# Reading an antibody interface on a YozE SAM-like domain

The starting design is an antibody Fv whose VH domain lies across a helix and a neighboring strand of the target, a YozE SAM-like domain-containing protein from Lactobacillaceae. The structures are models, so every effect on binding described here is a prediction, not a measurement.

Target: MEFDSVREAMEFLISYNESPRENMKVDGHEPSFEDLQEANREALYSACDLLGMSDLYLHLDEQTA

Starting design: VH: EVQLQQSGAELVKPGASVKLSCKASGYTSTNSWLHWVKQRPGQGLEWIGLIYTEPGIEYYNEKFKTRATLTVDKSSSTAYMQLSSLTSEDSAVYYCARQEYIGDYFTIDVWGTGTTVTVSS VL: QIVLTQSPALMAASPGEKVTITCSVSSSSSNNYVHWYQQKSETSPKPWIYGTSNLFSGVPIRFSGSGSGTSYSLTISSLEAEDAATYYCQQSYGAGLTFGGGTKLEIK

The predicted pose of the binder on its target:
Amino acid sequence: MEFDSVREAMEFLISYNESPRENMKVDGHEPSFEDLQEANREALYSACDLLGMSDLYLHLDEQTA
Amino acid sequence: EVQLQQSGAELVKPGASVKLSCKASGYTSTNSWLHWVKQRPGQGLEWIGLIYTEPGIEYYNEKFKTRATLTVDKSSSTAYMQLSSLTSEDSAVYYCARQEYIGDYFTIDVWGTGTTVTVSS
Amino acid sequence: QIVLTQSPALMAASPGEKVTITCSVSSSSSNNYVHWYQQKSETSPKPWIYGTSNLFSGVPIRFSGSGSGTSYSLTISSLEAEDAATYYCQQSYGAGLTFGGGTKLEIK
């Protein structure tokens, strides 16, 4: 999942997390907890990439000590 | 230039299902917010649902969530809406519509050509 | 649930007249703007005004939009015959769209 801007990534995260789960589906089925975590993670990673913060999810800080 | 070309008119019987298509022309945008909207003859616009074309998350108007199914085939840049258990109340024109940023505003910037569905016995 | 109420539902006016169409939102929200669409008979809606007051490309400058909070309007400064259409206001609420009931504008 890639966004053209941080604003679009935030719009997606806010919009879908504010929407009632009972009206939501993922690939045509009821969303699992893991489905929703994946959507959040992918949008957050895209936002991090756009901000030059990909080290937050590549965990490079754990490797540099 | 993005255009949304919709499939041709459908004549169906009550209780059947219909699957409508909406093809984007041009190259595929990254994540697109694609809405589906119903308009009965002489009536206003009624929102059916939204699909985020990546990663395939769908959000429905509660009125339609048990009968409508939104899908996307990214390889063909085509979105679909299936509507089941049709009644005469479903006789309408169905539009797909893309929501996108224009400046700081998030708005519908492209409407599809519309597909007329007629449900008759 | 947000309801957009347009007024009037139907109106007729002569060429050259100033026309104002209103859109009332049932409650104030963090969204402090509306969008407008023009629809002529047997055609798809067209994007017309976005963010309350911004014209889409190709929209004549005789059109303008204004408003804030719960009250918005679309104004045609000098009506032309080609402006006969139905106009819809729209606001997003969460992931959903809400449309006004429409205002049908006819030429006398």
């Amino acid at each position: 999942m890639e966004f053209d801007s941080v604003r679009e990534a935030m719009e997606f995260l806010i919009s879908y997390n504010e929407s009632p789960r009972e009206n939501m589906k993922v690939d045509g089925h009821e969303p699992s907890f893991e489905d929703l975590q994946e959507a959040n993670r992918e949008a957050l990673y895209s936002a991090c990439d756009l901000l030059g913060m990909s080290d937050l999810y590549l965990h490079l800080d754990e490797q540099t000590a | 230039e993005v255009q949304l070309q919709q499939s041709g008119a459908e004549l169906v019987k009550p209780g059947a299902s219909v699957k409508l298509s909406c093809k984007a022309s041009g190259y595929t945008s990254t994540n697109s917010w694609l809405h589906w909207v119903k308009q009965r003859p002489g009536q206003g616009l009624e929102w059916i649902g939204l699909i985020y074309t990546e990663p395939g998350i769908e959000y429905y108007n509660e009125k339609f969530k048990t009968r409508a199914t939104l899908t996307v085939d990214k390889s063909s840049s085509t979105a679909y809406m299936q509507l089941s258990s049709l009644t005469s109340e479903d006789s309408a024109v169905y539009y797909c519509a893309r929501q996108e940023y224009i400046g700081d505003y998030f708005t519908i910037d492209v409407w599809g050509t519309g597909t007329t569905v007629t449900v008759s016995s | 649930q947000i309801v957009l109420t347009q007024s009037p539902a139907l109106m007729a006016a002569s060429p050259g007249e100033k026309v104002t169409i209103t859109c009332s939102v049932s409650s104030s929200s963090s969204n402090n703007y509306v969008h407008w669409y023009q629809q002529k008979s047997e055609t798809s809606p067209k994007p017309w005004i976005y963010g309350t007051s911004n014209l889409f490309s190709g929209v004549p400058i005789r059109f303008s939009g204004s408003g804030s909070g719960t009250s918005y309007s679309l104004t045609i400064s000098s009506l032309e015959a080609e402006d006969a259409a139905t106009y819809y206001c729209q606001q997003s609420y969460g992931a959903g769209l809400t449309f006004g009931g429409g205002t049908k504008l006819e030429i006398k």

Numbering is sequential along each chain. Binder residues are marked VH or VL.

VH Trp33, Tyr52 and Ile57 gather around target Phe12 on the helix, while VH Tyr101 and Phe106 meet target Glu11. VH Gly56, Glu58 and Tyr60 form backbone hydrogen bonds with target Asp27, Lys25 and Asn23, respectively. Each design is built from and compared with the reference, the best design so far.

## 1. What does VH Tyr52Leu do?

Predicted binding stays about the same. Leucine rests against target Phe12 as tyrosine did, suggesting that an aliphatic side chain can serve here. The starting design remains the reference.

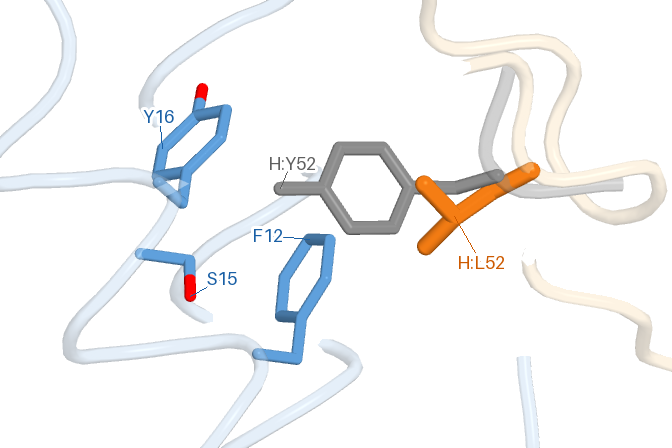
VH Tyr52Leu near target Phe12, Ser15 and Tyr16, with the old side chain gray, the new one orange and target residues blue. Each close-up shows one of several predicted models, with close polar atoms joined by dashes; the discussion ignores those that don't recur across predictions.

## 2. How does VH Tyr52Phe compare?

This substitution is also predicted to leave binding much as it was, and is not kept. The ring still meets target Phe12, so the tyrosine hydroxyl seems dispensable.

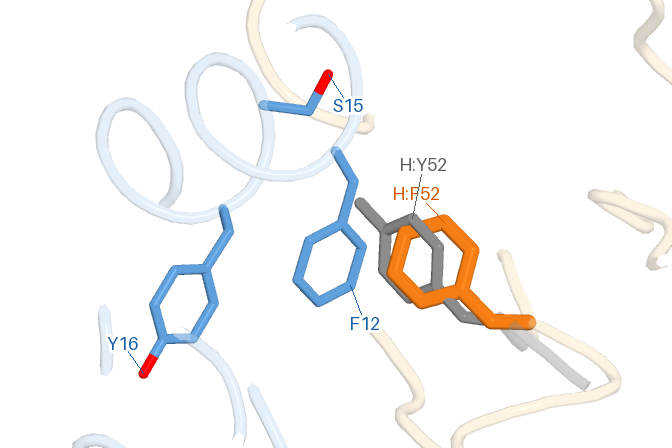
VH Tyr52Phe with target Phe12, Ser15 and Tyr16.

## 3. What happens with VH Gly56Leu and VH Asp104Tyr?

The pair makes little predicted difference, and the reference stands. VH Leu56 keeps glycine's backbone hydrogen bond to target Asp27 and adds side-chain contact. VH Tyr104, like the aspartate, only grazes target Arg7. Elsewhere, contacts are both gained and lost, and may cancel out.

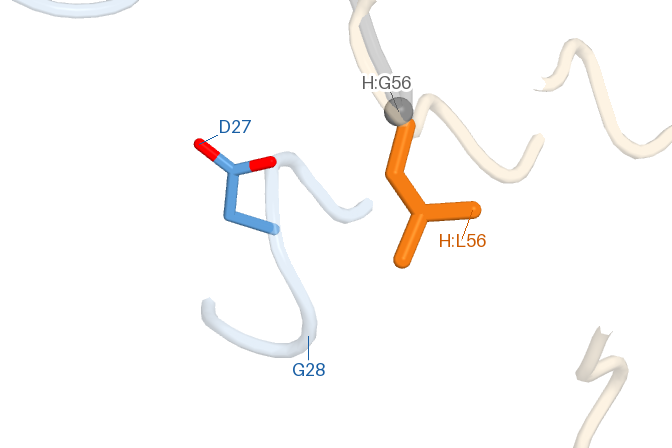
VH Gly56Leu beside target Asp27 and Gly28.

## 4. What comes of VH Ser32Lys with VH Gly56Asn?

Together they are predicted to boost binding, and this design becomes the reference. VH Ser32 had no lasting contact, whereas lysine reaches the backbone of target Glu2, replacing a hydrogen bond from VH Asn31. VH Asn56 retains the backbone bond to target Asp27 and nestles against that residue. Positive and polar side chains plausibly suit these acidic surroundings, though the credit cannot be divided.

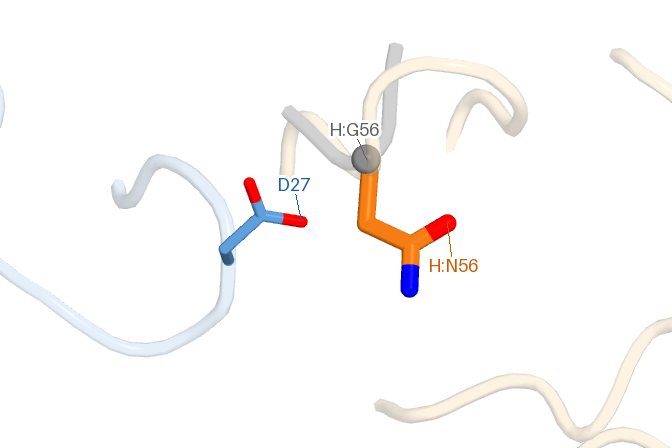
VH Gly56Asn next to target Asp27.

## 5. How do VH Tyr101Asp and VL Ala95His fare?

They are predicted to diminish binding sharply and are dropped. VH Tyr101 lay across target Arg7, Glu8 and Glu11, hydrogen-bonding to the last. Aspartate forms a salt bridge with target Arg7 but gives up that coverage and brings negative charge close to target Glu11, a possible source of repulsion. VL His95 hydrogen-bonds to target Ser19, which alanine only brushed. Either substitution could be responsible.

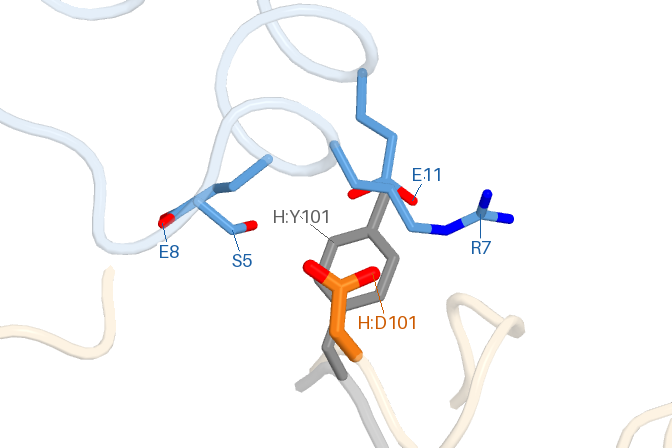
VH Tyr101Asp among target Ser5, Arg7, Glu8 and Glu11.

## 6. What is the effect of VH Asp104Arg?

It is predicted to diminish binding, so the aspartate stays. Both side chains lie against target Arg7, and the arginine adds a hydrogen bond through its backbone. However, it also pairs positive charge with positive charge, a likely cost, and VH Trp33 loses a hydrogen bond to target Glu8.

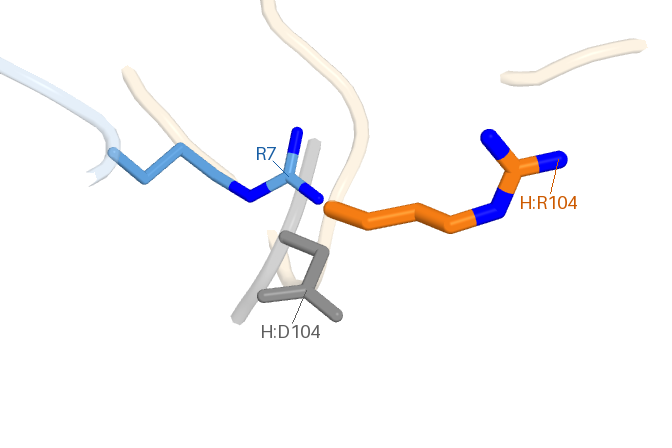
VH Asp104Arg alongside target Arg7.

## 7. What does VH Pro55Lys change?

The lysine is predicted to boost binding and joins the reference. It preserves proline's contact with target Met1 and reaches target Glu38 and Glu42 to form salt bridges. Neighboring VH Asn56 also gains a hydrogen bond to target Asp27. A long, positive side chain appears well matched to this acidic helical patch.

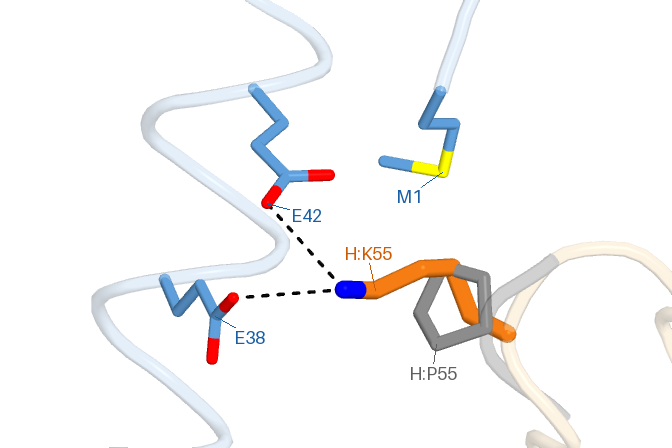
VH Pro55Lys with target Met1, Glu38 and Glu42.

## 8. What follows from VH Tyr52Asn and VH Asp104Phe?

This combination is predicted to diminish binding greatly, and neither substitution is kept. In the reference, VH Tyr52 touches target Met1, Phe3 and Phe12, but the small, polar asparagine scarcely reaches even Met1. VH Phe104 stays against target Arg7 and bonds to it through its backbone, while losing the salt bridge that aspartate now makes. Leaving the hydrophobic patch uncovered is a plausible cause, though not an isolated one.

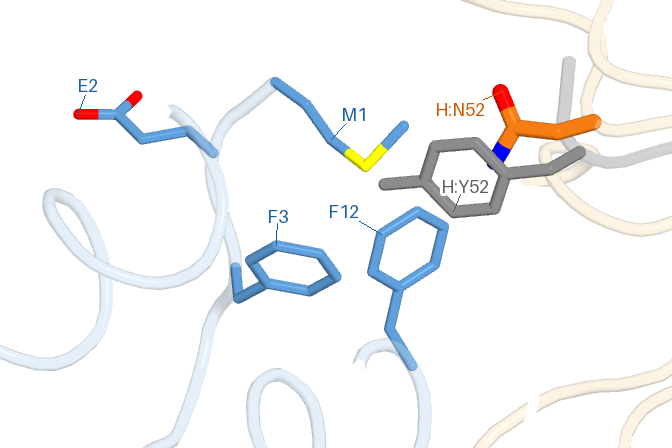
VH Tyr52Asn facing target Met1, Glu2, Phe3 and Phe12.

## 9. What about VH Ile57Leu with VL Ala95Pro?

The pair is predicted to diminish binding severely and is set aside. VH Leu57 keeps isoleucine's contacts with target Phe12 and Tyr16 and adds target Val26. VL Pro95 settles against target Ser15, which alanine hardly touched. These contacts do not explain the loss; altered side-chain branching or a stiffer loop might.

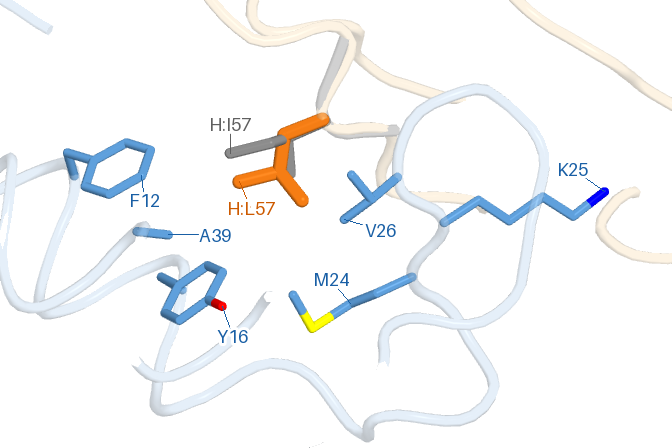
VH Ile57Leu amid target Phe12, Tyr16, Met24 and Val26.

## 10. Where do VH Glu54Tyr and VH Ile57Trp lead?

They are predicted to diminish binding by a wide margin, so the reference holds. VH Tyr54 leans on target Glu2, which glutamate only skimmed. VH Trp57 keeps target Tyr16 but trades Phe12 for Met24, while VH Tyr52 and Lys55 lose touch with target Met1. The added bulk of either ring may unsettle the loop.

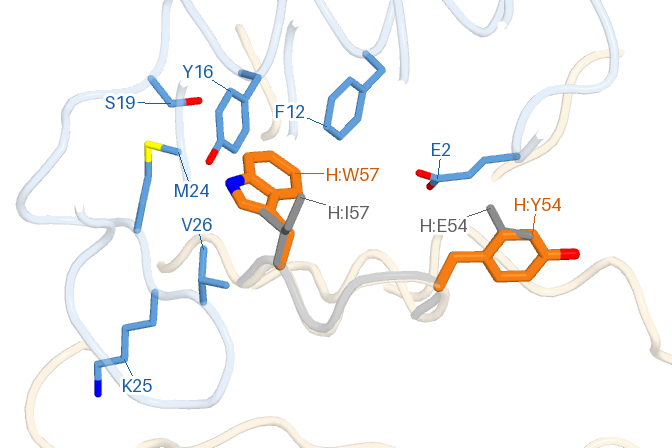
VH Ile57Trp and Glu54Tyr near target Glu2, Phe12, Tyr16 and Met24.

## 11. What results from VH Lys32Ser and VH Tyr52Phe?

Predicted binding barely moves, and the reference is retained. Serine gives up lysine's hydrogen bond to the target Glu2 backbone and its salt bridge with target Glu8, but VH Asn31 resumes the former. VH Phe52 preserves contact with target Met1, Phe3 and Phe12. VH Lys32 therefore seems replaceable in this setting.

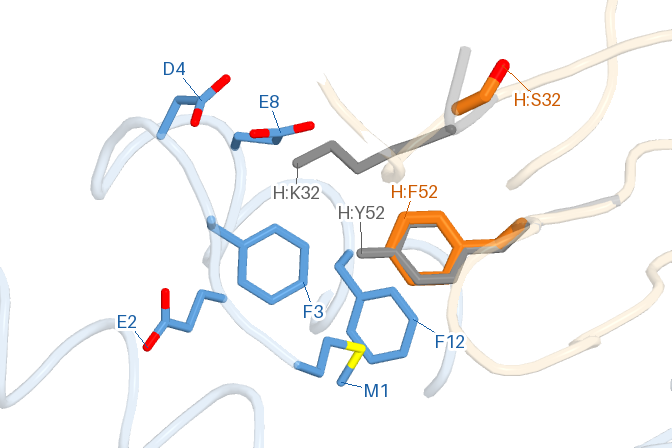
VH Tyr52Phe and Lys32Ser with target Met1, Glu2, Phe3, Glu8 and Phe12.

## 12. How does the interface take VH Tyr52Trp and VH Tyr101Asn?

Binding is predicted to hold roughly steady, and neither is adopted. VH Trp52 leaves target Met1 and Phe3 but covers Phe12 and Tyr16. VH Asn101 replaces tyrosine's broad contact with hydrogen bonds to target Glu8 and Glu11. Unlike aspartate, it brings no negative charge to these glutamates, which may explain why it is tolerated.

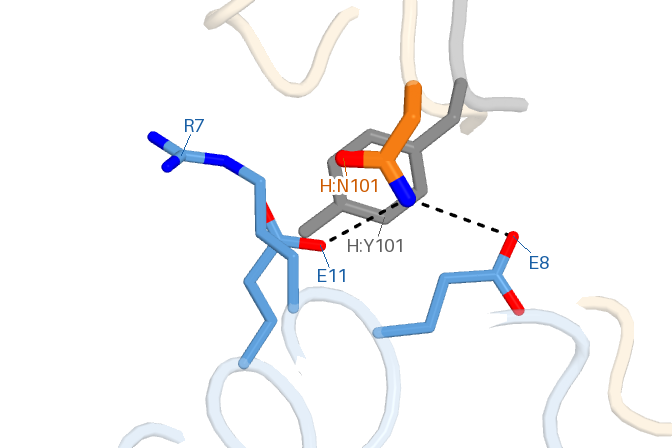
VH Tyr101Asn by target Arg7, Glu8 and Glu11.

## 13. What do VH Tyr101Phe and VL Gly94Ser do together?

This design is predicted to boost binding and takes over as the reference. VH Phe101 loses the hydrogen bond to target Glu11 but still spans target Arg7, Glu8 and Glu11, whose side chains offer nonpolar stems. VL Gly94 only brushed target Ser15, whereas serine hydrogen-bonds to target Glu18. VH Asp104 also gains a backbone bond to target Arg7. The benefit could come from either substitution or both.

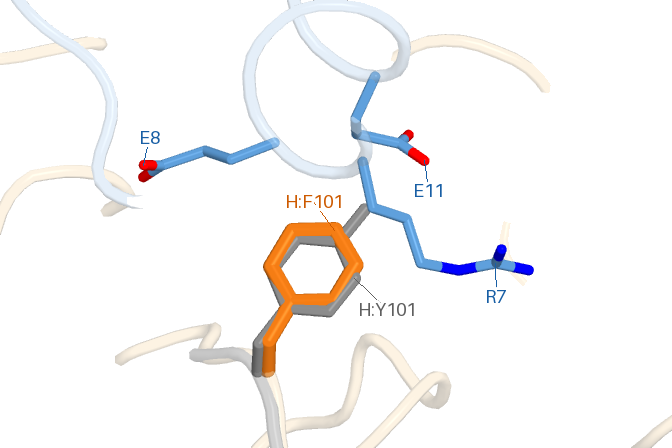
VH Tyr101Phe with target Arg7, Glu8 and Glu11.

## 14. What happens when VH Ile57Leu accompanies VH Tyr59Phe?

The two are predicted to diminish binding and are not carried forward. VH Leu57 still meets target Phe12 and Tyr16, and VH Phe59 still meets target Tyr16, Ser19 and Met24. With the partners unchanged, the contacts offer no explanation.

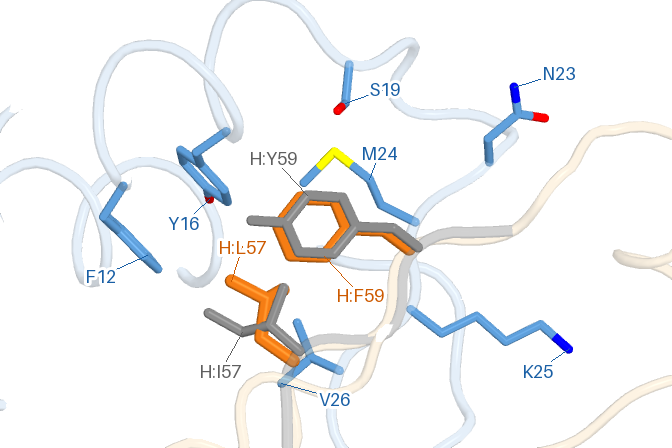
VH Tyr59Phe and Ile57Leu near target Phe12, Tyr16, Ser19 and Met24.

## 15. What does VH Tyr59Phe do alone?

Predicted binding is essentially unchanged, as is the reference. The ring keeps target Tyr16, Ser19 and Met24 without needing its hydroxyl. This points to VH Ile57Leu as the liability in the previous design, perhaps because isoleucine's branching fits better.

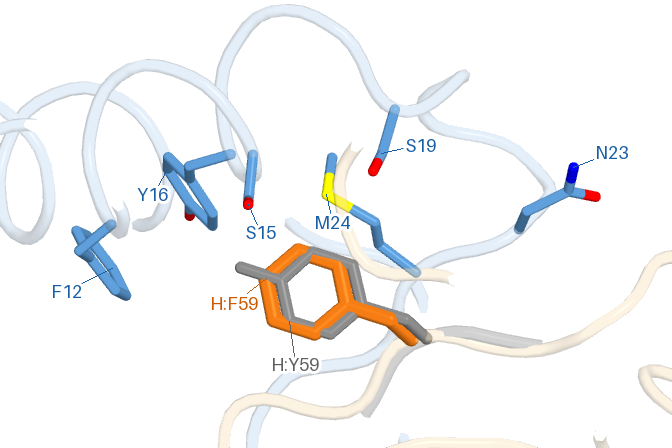
VH Tyr59Phe beside target Tyr16, Ser19 and Met24.

## 16. How do VH Tyr59Asn and VH Phe106Ile compare?

They are predicted to diminish binding and are left behind. VH Asn59 hydrogen-bonds to target Ser19 but abandons the ring's contacts with target Tyr16 and Met24. VH Ile106 touches target Glu11 as phenylalanine did, and VL Ser94 loses its hydrogen bond to target Glu18. Reduced hydrophobic coverage is a reasonable suspect, although the two substitutions cannot be separated.

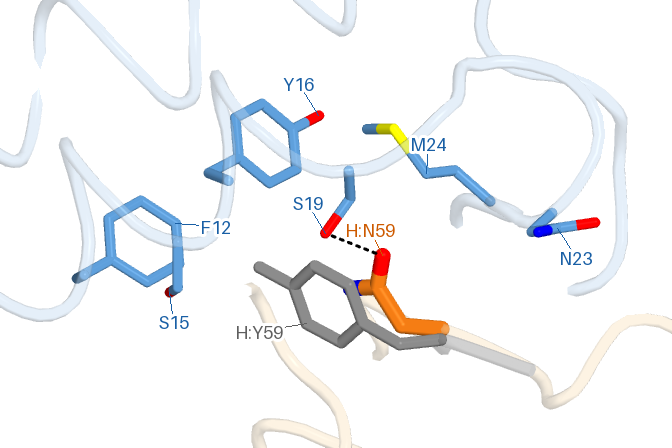
VH Tyr59Asn near target Tyr16, Ser19 and Met24.

## 17. What difference does VH Asp104Trp make?

Almost none is predicted, so aspartate remains. Tryptophan loses the salt bridge to target Arg7 but keeps the close contact and the backbone hydrogen bond. An aromatic face against arginine may compensate, which would also cast suspicion on VH Tyr52Asn in design 8.

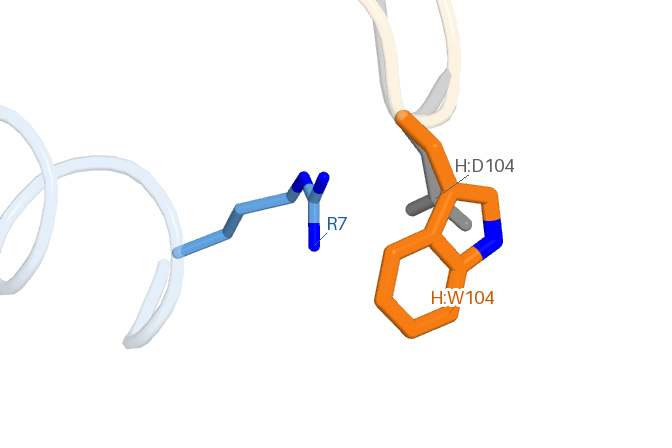
VH Asp104Trp against target Arg7.

## The resulting design and what the target wants

Design 13 is the best overall, carrying VH Ser32Lys, Pro55Lys, Gly56Asn and Tyr101Phe, plus VL Gly94Ser. It is predicted to boost binding greatly over the start, and its interface is modeled with confidence.

Final design: VH: EVQLQQSGAELVKPGASVKLSCKASGYTSTNKWLHWVKQRPGQGLEWIGLIYTEKNIEYYNEKFKTRATLTVDKSSSTAYMQLSSLTSEDSAVYYCARQEFIGDYFTIDVWGTGTTVTVSS VL: QIVLTQSPALMAASPGEKVTITCSVSSSSSNNYVHWYQQKSETSPKPWIYGTSNLFSGVPIRFSGSGSGTSYSLTISSLEAEDAATYYCQQSYSAGLTFGGGTKLEIK

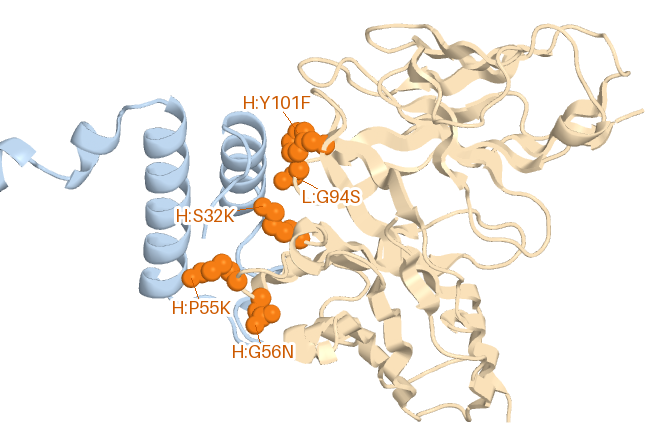
The final complex, with the target pale blue, the binder pale orange and side chains that differ from the start as orange spheres.

The predictions favor a hydrophobic center over target Phe12, Tyr16 and Met24, supplied by VH Trp33, a sizable hydrophobic residue at VH 52, isoleucine at VH 57 and an aromatic ring at VH 59. Beside it, VH Asn56, Glu58 and Tyr60 maintain backbone bonds along the target strand and its flanking loops.

Around that center, they favor matching the local charge. VH Lys55, facing target Glu38 and Glu42, gives the only predicted gain traced to a single substitution. VH 101 suits an uncharged residue, with phenylalanine in the best design, and VH 104 accepts aspartate or tryptophan against target Arg7. VH Lys32 and VL Ser94 add polar contacts whose individual value is uncertain.

The predictions argue most clearly against arginine at VH 104, followed by leucine at VH 57. On evidence from paired substitutions only, they also discourage asparagine at VH 52 or 59, aspartate at VH 101, large rings at VH 54 and 57, and histidine or proline at VL 95.